Q: The target is a MarR family transcriptional regulator: MSENKKYKRVSFEDQISLLLFACYATDPFSIADVREAVFDYHRSTVYSLLNEHVKSGFLERVEGTRYKATQYAKDIMNVKGELVA

The starting binder is a nanobody: QVQLVETGGGLVQPGGSLRLSCAASGFAFAFFVMGWARQVPGKGLEWVSYISLKGRARYQSSVKGRFTISRDNAKSTVYLQMNSLKPEDTAVYYCARIRSARGFERGDISADYWGQGTQVTVSS

Predicted complex (target, then binder):
């Protein structure tokens, strides 16, 4: 289950950037989208991080190999509020 | 209201340089991929460059080595430094907020907001 903890290599700043990227995203996104848009950590590290966020309730998987932010994540990050305006 | 305003266009001789600026407002600029596209007379709209959240840049092959995209998150501004300009670079240049930038070389880039454009003319 937690044998692969590659996500621990990702800095706190980069983890926050990923979560905010996800909360503002208008479409489900893949590992490749994250690596192109946010940071270029190795695919296995990005996979590890995204799946940890799924386990924590911040992301959910959407058909196939894509992800989207949950409402819980958006509420915590205050994406619906003043940040967009 | 999302707003993107391009400045810095103009008339320049071949071999010259221009710096385009795009002032952004109305959204959390630091968390969006930003880019430049251009409309060349007689051709369709083509992507020129885009820049990730952390400053990783991608370029169309025809401009690589001559153009440099950069961003200043504190000023909510994205830039395009254009050096060694050629007549074929003549176009209206548009700033864009990019929704998806997968596969730049395949044209799998989409944007949800565009500026009004700034004219760049390279002519002797």
């Amino acid at each position: 289950m937690s044998e692969n903890k590659k996500y621990k290599r990702v800095s706190f700043e980069d983890q926050i950037s990923l979560l905010l990227f996800a909360c503002y995203a208008t479409d489900p996104f893949s590992i490749a989208d994250v690596r192109e848009a946010v940071f270029d950590y190795h695919r296995s590290t990005v996979y590890s991080l995204l799946n940890e966020h799924v386990k924590s309730g911040f992301l959910e998987r959407v058909e196939g190999t894509r992800y989207k932010a949950t409402q819980y994540a958006k509420d915590i990050m205050n994406v619906k509020g003043e940040l967009v305006a | 209201q999302v707003q993107l305003v391009e400045t810095g266009g103009g008339l320049v001789q071949p071999g010259g340089s221009l710096r385009l600026s795009c002032a952004a407002s109305g959204f959390a600029f630091a968390f969006f991929v930003m880019g430049w596209a251009r409309q060349v007379p007689g051709k369709g709209l083509e992507w020129v460059s885009y820049i990730s959240l952390k400053g990783r840049a991608r370029y169309q092959s025809s401009v690589k080595g001559r153009f440099t995209i950069s961003r200043d998150n504190a000023k909510s501004t994205v830039y395009l430094q254009m050096n060694s300009l050629k007549p074929e670079d003549t176009a209206v240049y548009y700033c864009a907020r990019i929704r998806s930038a997968r596969g730049f070389e395949r044209g799998d880039i989409s944007a949800d907001y565009w500026g009004q454009g700034t004219q760049v003319t390279v002519s002797s």

Where do they meet?

A: The modelled site combines a hydrophobic patch, including target L20, Y24, A37 and V38, with the target's acidic D14, D27, D33 and E36. All structures and outcomes here are computed rather than measured. Numbering runs sequentially along each chain, not by an antibody scheme, and mutations are always in the binder.

Q: In CDR1, A28 rests against target Y24. In CDR2, K54 forms a salt bridge with target D14 and touches V38 and F39. Is A28Y+K54Y likely to hurt binding?

A: Yes, it is predicted to hurt badly. No reliable pose emerges, so contacts cannot show which tyrosine is responsible.

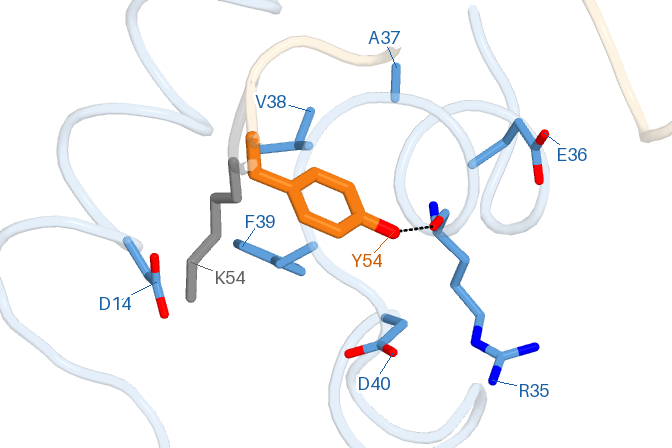
K54Y, with the old side chain gray, the new one orange, and target residues including D14, V38 and F39 blue. In every panel, a dashed line is a polar contact in that particular model; the text goes by what most predictions agree on, which may be fewer bonds.

Q: Binder F27 grazes target V84, V33 sits against target A37, and R58 pairs with target E36. What is the impact of F27W+V33I+R58K?

A: Computed binding strength falls sharply. The candidate has no convincing placement, even though each mutation stays within its chemical class.

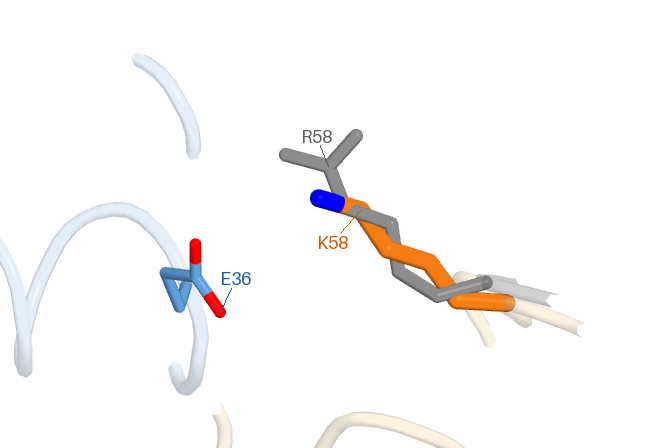
R58K beside target E36.

Q: Binder G26 brushes target A85, F32 lies against target Y24, and Y50 hydrogen-bonds to target E36. Does G26P+F32L+Y50F bind better or worse than the incumbent, the best design so far?

A: Far worse, by prediction, with no dependable pose. Losing an aromatic ring or the hydroxyl that reaches target E36 could matter, as could proline's rigidity.

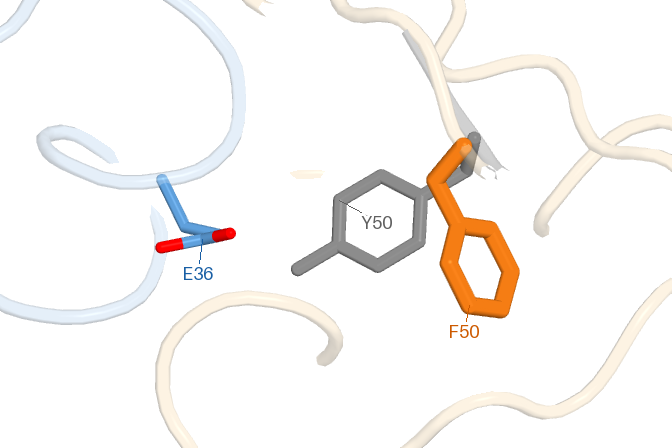
Y50F near target E36, overlaid on the earlier pose.

Q: Binder K54, R58 and CDR3's R102 form salt bridges with target D14, E36 and D33, respectively. What is the expected effect of K54N+R58Y+R102L?

A: It is expected to diminish binding greatly, and the pose is unresolved. Removing three positive charges may be too much at this acidic site.

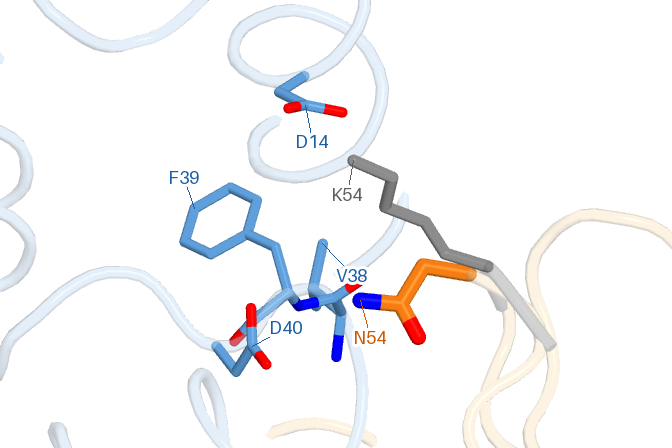
K54N near target D14, V38 and F39, overlaid on the earlier pose.

Q: Binder R56 bonds to target E36 and the R35 backbone, A101 skims target E36, and R102 pairs with target D33. Is R56N+A101I+R102L a weaker or stronger partner?

A: Weaker, the model suggests. The binder shifts: I101 meets target F21 and D33, L102 meets target D27, and N56 only grazes target D40. The new packing apparently fails to repay the arginines' lost bonds.

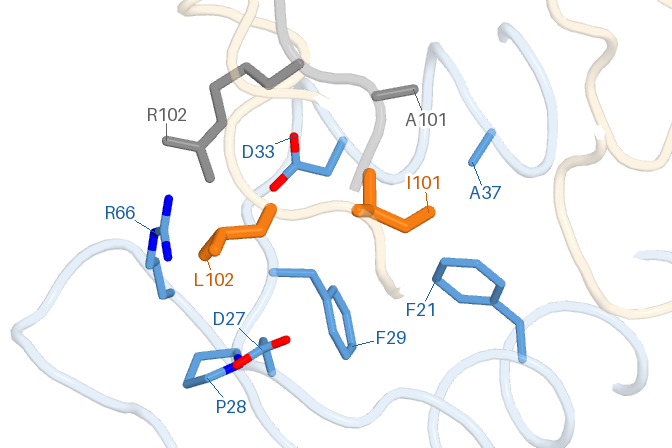
R102L and A101I near target F21, D27 and D33, with the old binder overlaid on the new pose.

Q: Back to A28, against target Y24, and K54, paired with target D14. Is A28V+K54R likely to hurt?

A: Yes, a large loss is predicted, with no trustworthy pose. Charge is preserved, so added bulk is a plausible cause.

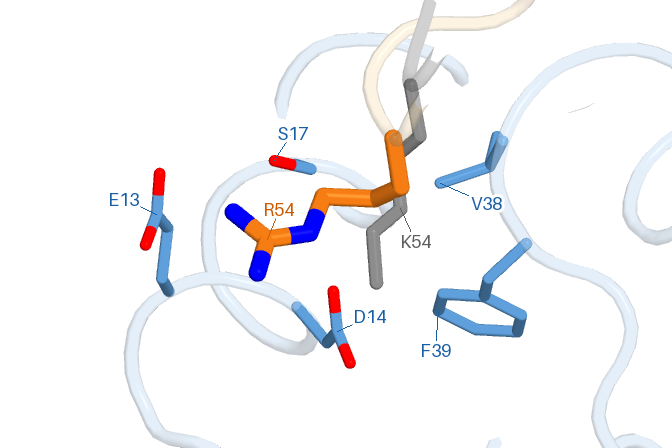
K54R near target D14, S17 and F39.

Q: What is the impact of K54Y alone, replacing the lysine that contacts target D14, V38 and F39?

A: Predicted binding is about unchanged, so the starting design stays. Y54 lies against target A37, V38 and F39 and hydrogen-bonds to the R35 backbone, perhaps offsetting the lost salt bridge. This points to A28Y, alone or in combination, in the first candidate's decline.

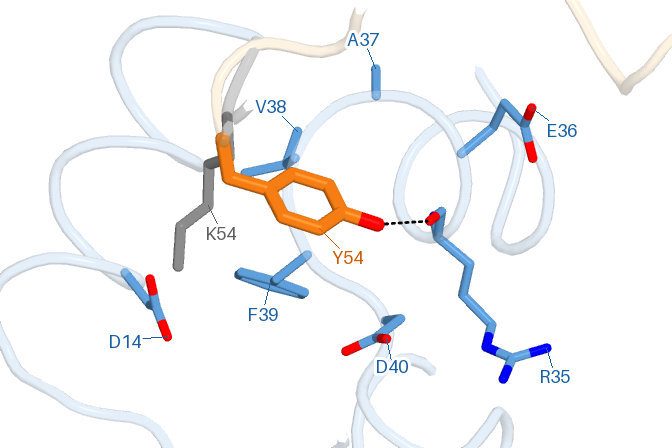
K54Y near target D14, R35, A37, V38 and F39.

Q: In CDR2, L53 touches target V38 and shares a backbone hydrogen bond with target A37. If I order L53W, should I expect better or worse binding?

A: Expect much worse. The model cannot place it reliably, and tryptophan may be too large where the two backbones approach so closely.

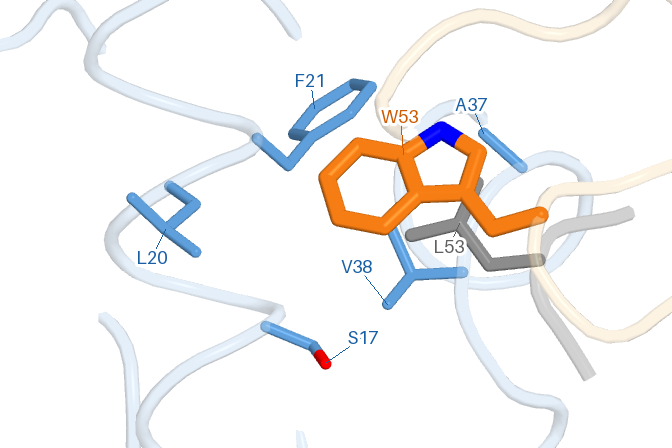
L53W among target F21, A37 and V38.

Q: In CDR3, A101 makes only glancing contact with target E36. Briefly, what should A101F do?

A: It is expected to enhance binding, and becomes the incumbent. F101 settles against target D33 and A37, probably covering surface that alanine leaves open.

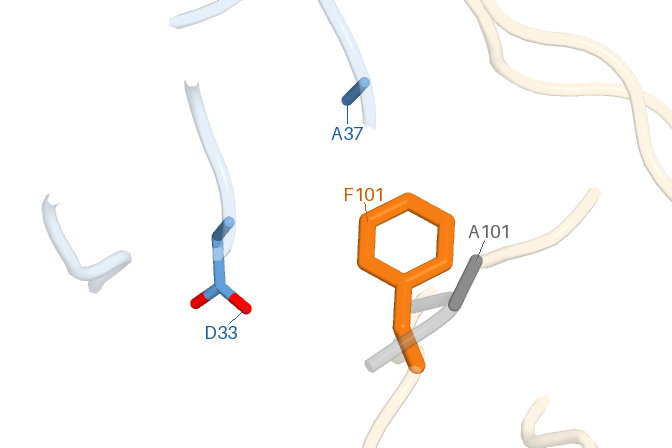
A101F beside target D33 and A37.

Q: Binder G26 now brushes target L83, while R58 both lies against target E36 and pairs with it. Is G26R+R58K weaker or stronger?

A: Weaker, in the prediction. R26 finds no lasting contact, and K58 keeps the salt bridge but loses the packing. Arginine's broad, flat tip may offer more than charge at 58, though G26R could share the blame.

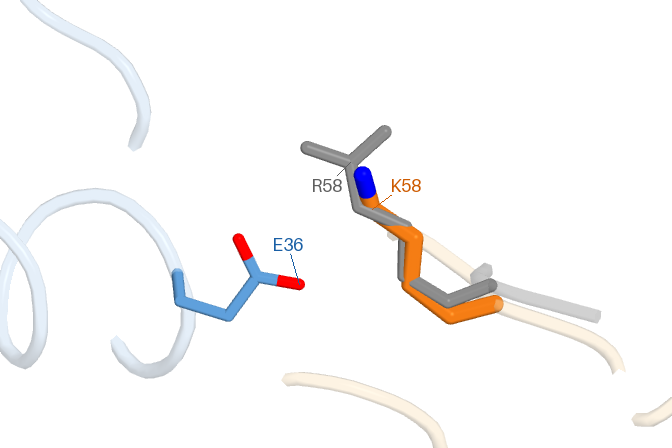
R58K next to target E36.

Q: Binder L53 contacts target F21, A37 and V38, R58 pairs with target E36, and F104 grazes that glutamate. Is L53I+R58H+F104Y likely to hurt?

A: Yes, severely, according to the model. I53 keeps its backbone bond but loses target F21, H58 has no stable contact, and Y104 remains marginal. Losing the salt bridge and the leucine's fit may both contribute.

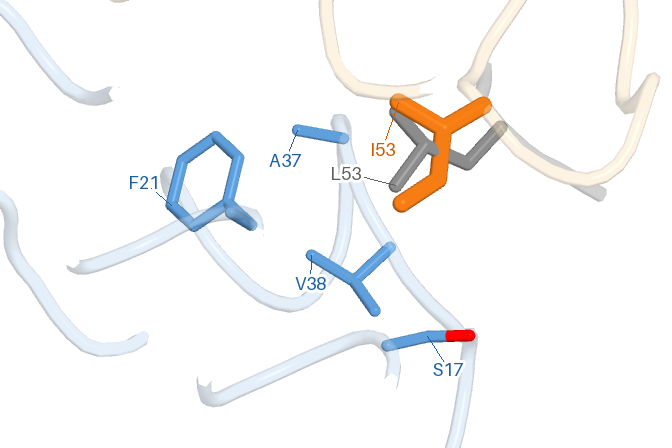
L53I among target S17, F21, A37 and V38.

Q: Binder F27 skims target L83, F32 meets target Y24, and F101 covers target D33 and A37. What is the impact of F27L+F32Y+F101R?

A: Predicted binding strength drops steeply. Without a credible pose, contacts offer no explanation.

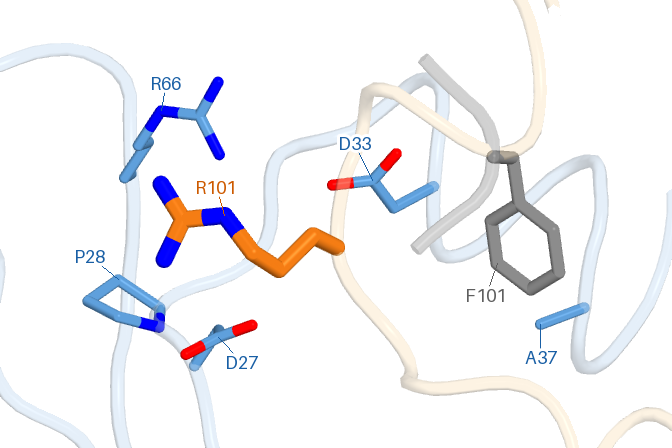
F101R near target D27, D33 and R66, overlaid on the earlier pose.

Q: Binder F101 rests on target D33 and A37, while R102 pairs with D33 but sits near the target's positive R66. Does F101G+R102L bind better or worse?

A: Better; modelled binding improves, and this is the new incumbent. The G101 backbone hydrogen-bonds to target R66, and L102 only brushes target D33 and R66. Binder S100 gains packing with target F21 and A25, and F104 with target D33. Less repulsion and more flexibility may let the loop settle, but neither mutation is tested alone.

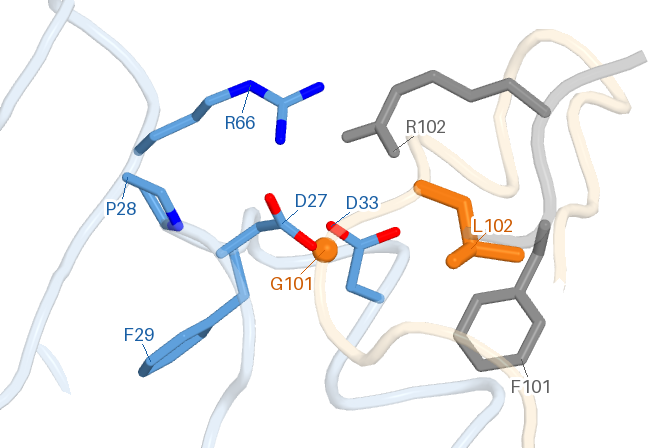
F101G and R102L near target D33 and R66, with the old binder overlaid on the new pose.

Q: Binder S100 touches target F21, A25 and T26, G101 bonds to target R66, and F104 contacts target D33 and E36. What is expected of S100A+G101A+F104L?

A: It is expected to strengthen binding, and all three mutations carry forward. A100 nestles against target F21, A25 and F29, the backbones of A100 and A101 bond to target D27, and L104 rests on target E36. Binder R99 loses its salt bridge, but L102 now presses against target D33 and D112 hydrogen-bonds to target T26. Alanine plausibly suits the nonpolar surroundings of position 100 better than serine, though the credit cannot be divided.

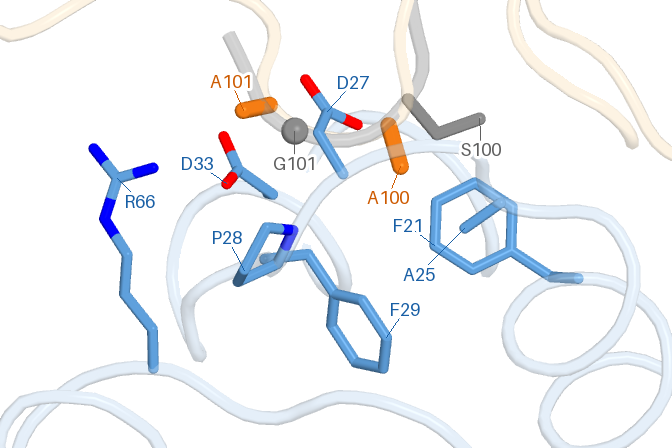
S100A and G101A near target F21, A25, D27 and F29.

Q: Binder R58 still lies along target E36 in a salt bridge. Is R58Y a weaker or stronger partner?

A: Much weaker, by prediction, with no settled pose. This single mutation isolates the arginine's importance, presumably because a neutral ring cannot replace its charge pairing.

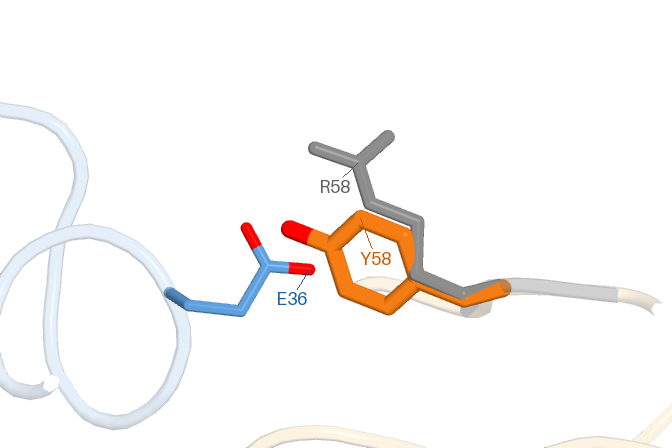
R58Y near target E36, overlaid on the earlier pose.

Q: Binder F31 touches target L20 and Y24, L53 meets target F21, A37 and V38, and Y113 has no consistent contact. Is F31I+L53Y+Y113L likely to hurt?

A: Yes, the computed loss is large and the placement uncertain. Tyrosine may crowd position 53, as suspected for tryptophan, although F31I also removes an aromatic contact.

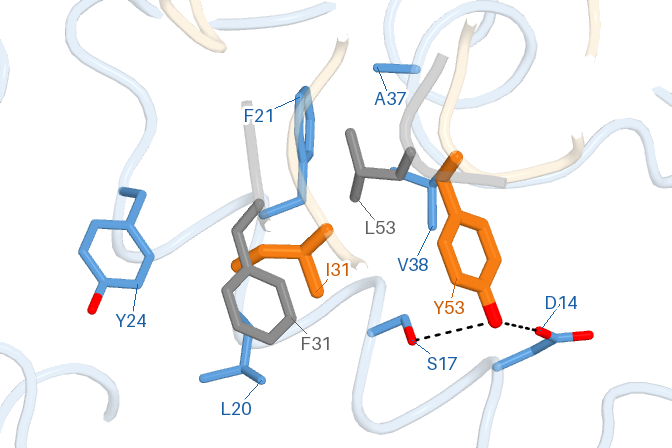
L53Y and F31I near target L20, F21, Y24 and V38.

Q: Binder Y50 bonds to target E36, R97 grazes target T26, and the A101 backbone bonds to target D27. What is the impact of Y50I+R97K+A101R?

A: Modelled binding strength decreases greatly, leaving no clear pose. Isoleucine cannot supply tyrosine's hydrogen bond, which is one possible cause.

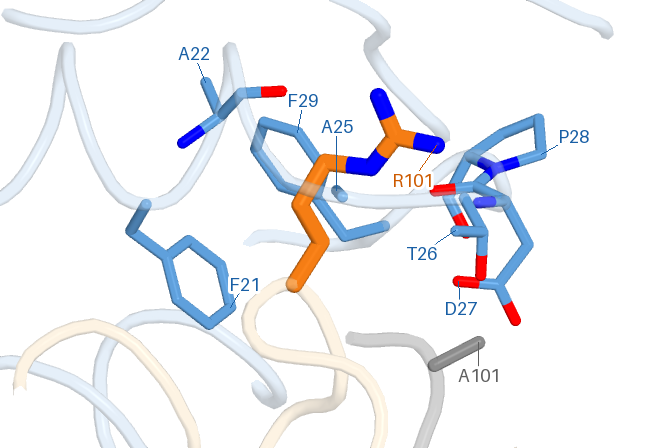
A101R near target T26, D27 and F29, overlaid on the earlier pose.

Q: Binder F32 meets target Y24, V33 meets target A37, and A101 bonds to target D27. Does F32Y+V33L+A101K bind better or worse than the incumbent?

A: Far worse; predicted binding drops and no firm pose remains. All three side chains grow, so crowding is possible but unconfirmed.

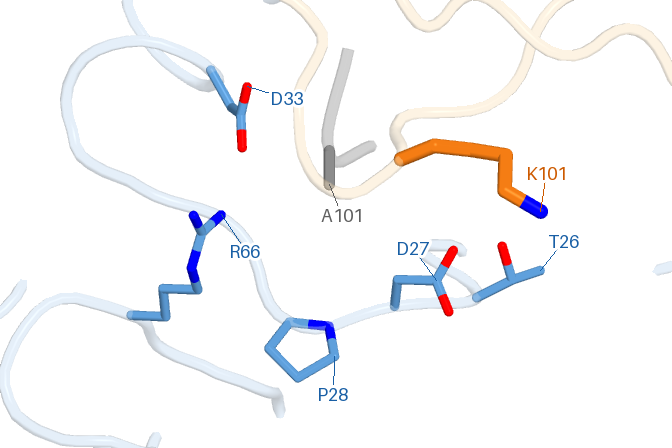
A101K near target D27, D33 and R66.

Q: Which design comes out best overall?

A: The one carrying S100A+R102L+F104L, with position 101 back at alanine. It is predicted to bind far better than the start, with a confidently modelled interface.

Its sequence is: QVQLVETGGGLVQPGGSLRLSCAASGFAFAFFVMGWARQVPGKGLEWVSYISLKGRARYQSSVKGRFTISRDNAKSTVYLQMNSLKPEDTAVYYCARIRAALGLERGDISADYWGQGTQVTVSS

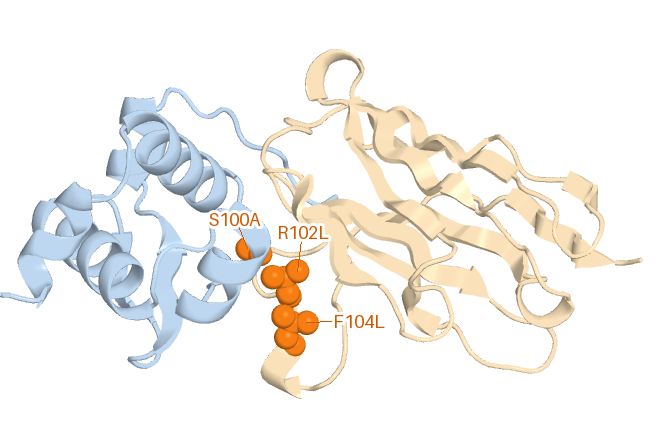
The final complex, with the target pale blue, the binder pale orange, and side chains that differ from the start as orange spheres.

Q: What does this target want from a binder?

A: The predictions favor keeping CDR1's small A28 and aromatic F31 and F32 around target Y24, with V33 against target A37 and leucine at 53 against target F21 and V38. They also favor surrounding target E36 with the Y50 hydroxyl and arginines 56 and 58. Single mutations support the choices at 53 and 58, while the others rest on combinations. Position 54 accepts lysine or tyrosine.

The predicted gains come from CDR3, ending with alanines at 100 and 101, whose backbones reach target D27, and leucines at 102 and 104. Context matters, since R102L also appears in losing candidates. The predictions argue against large aromatics at 53, replacing R58 and, more tentatively, adding bulk at 28 or positive charge at 101.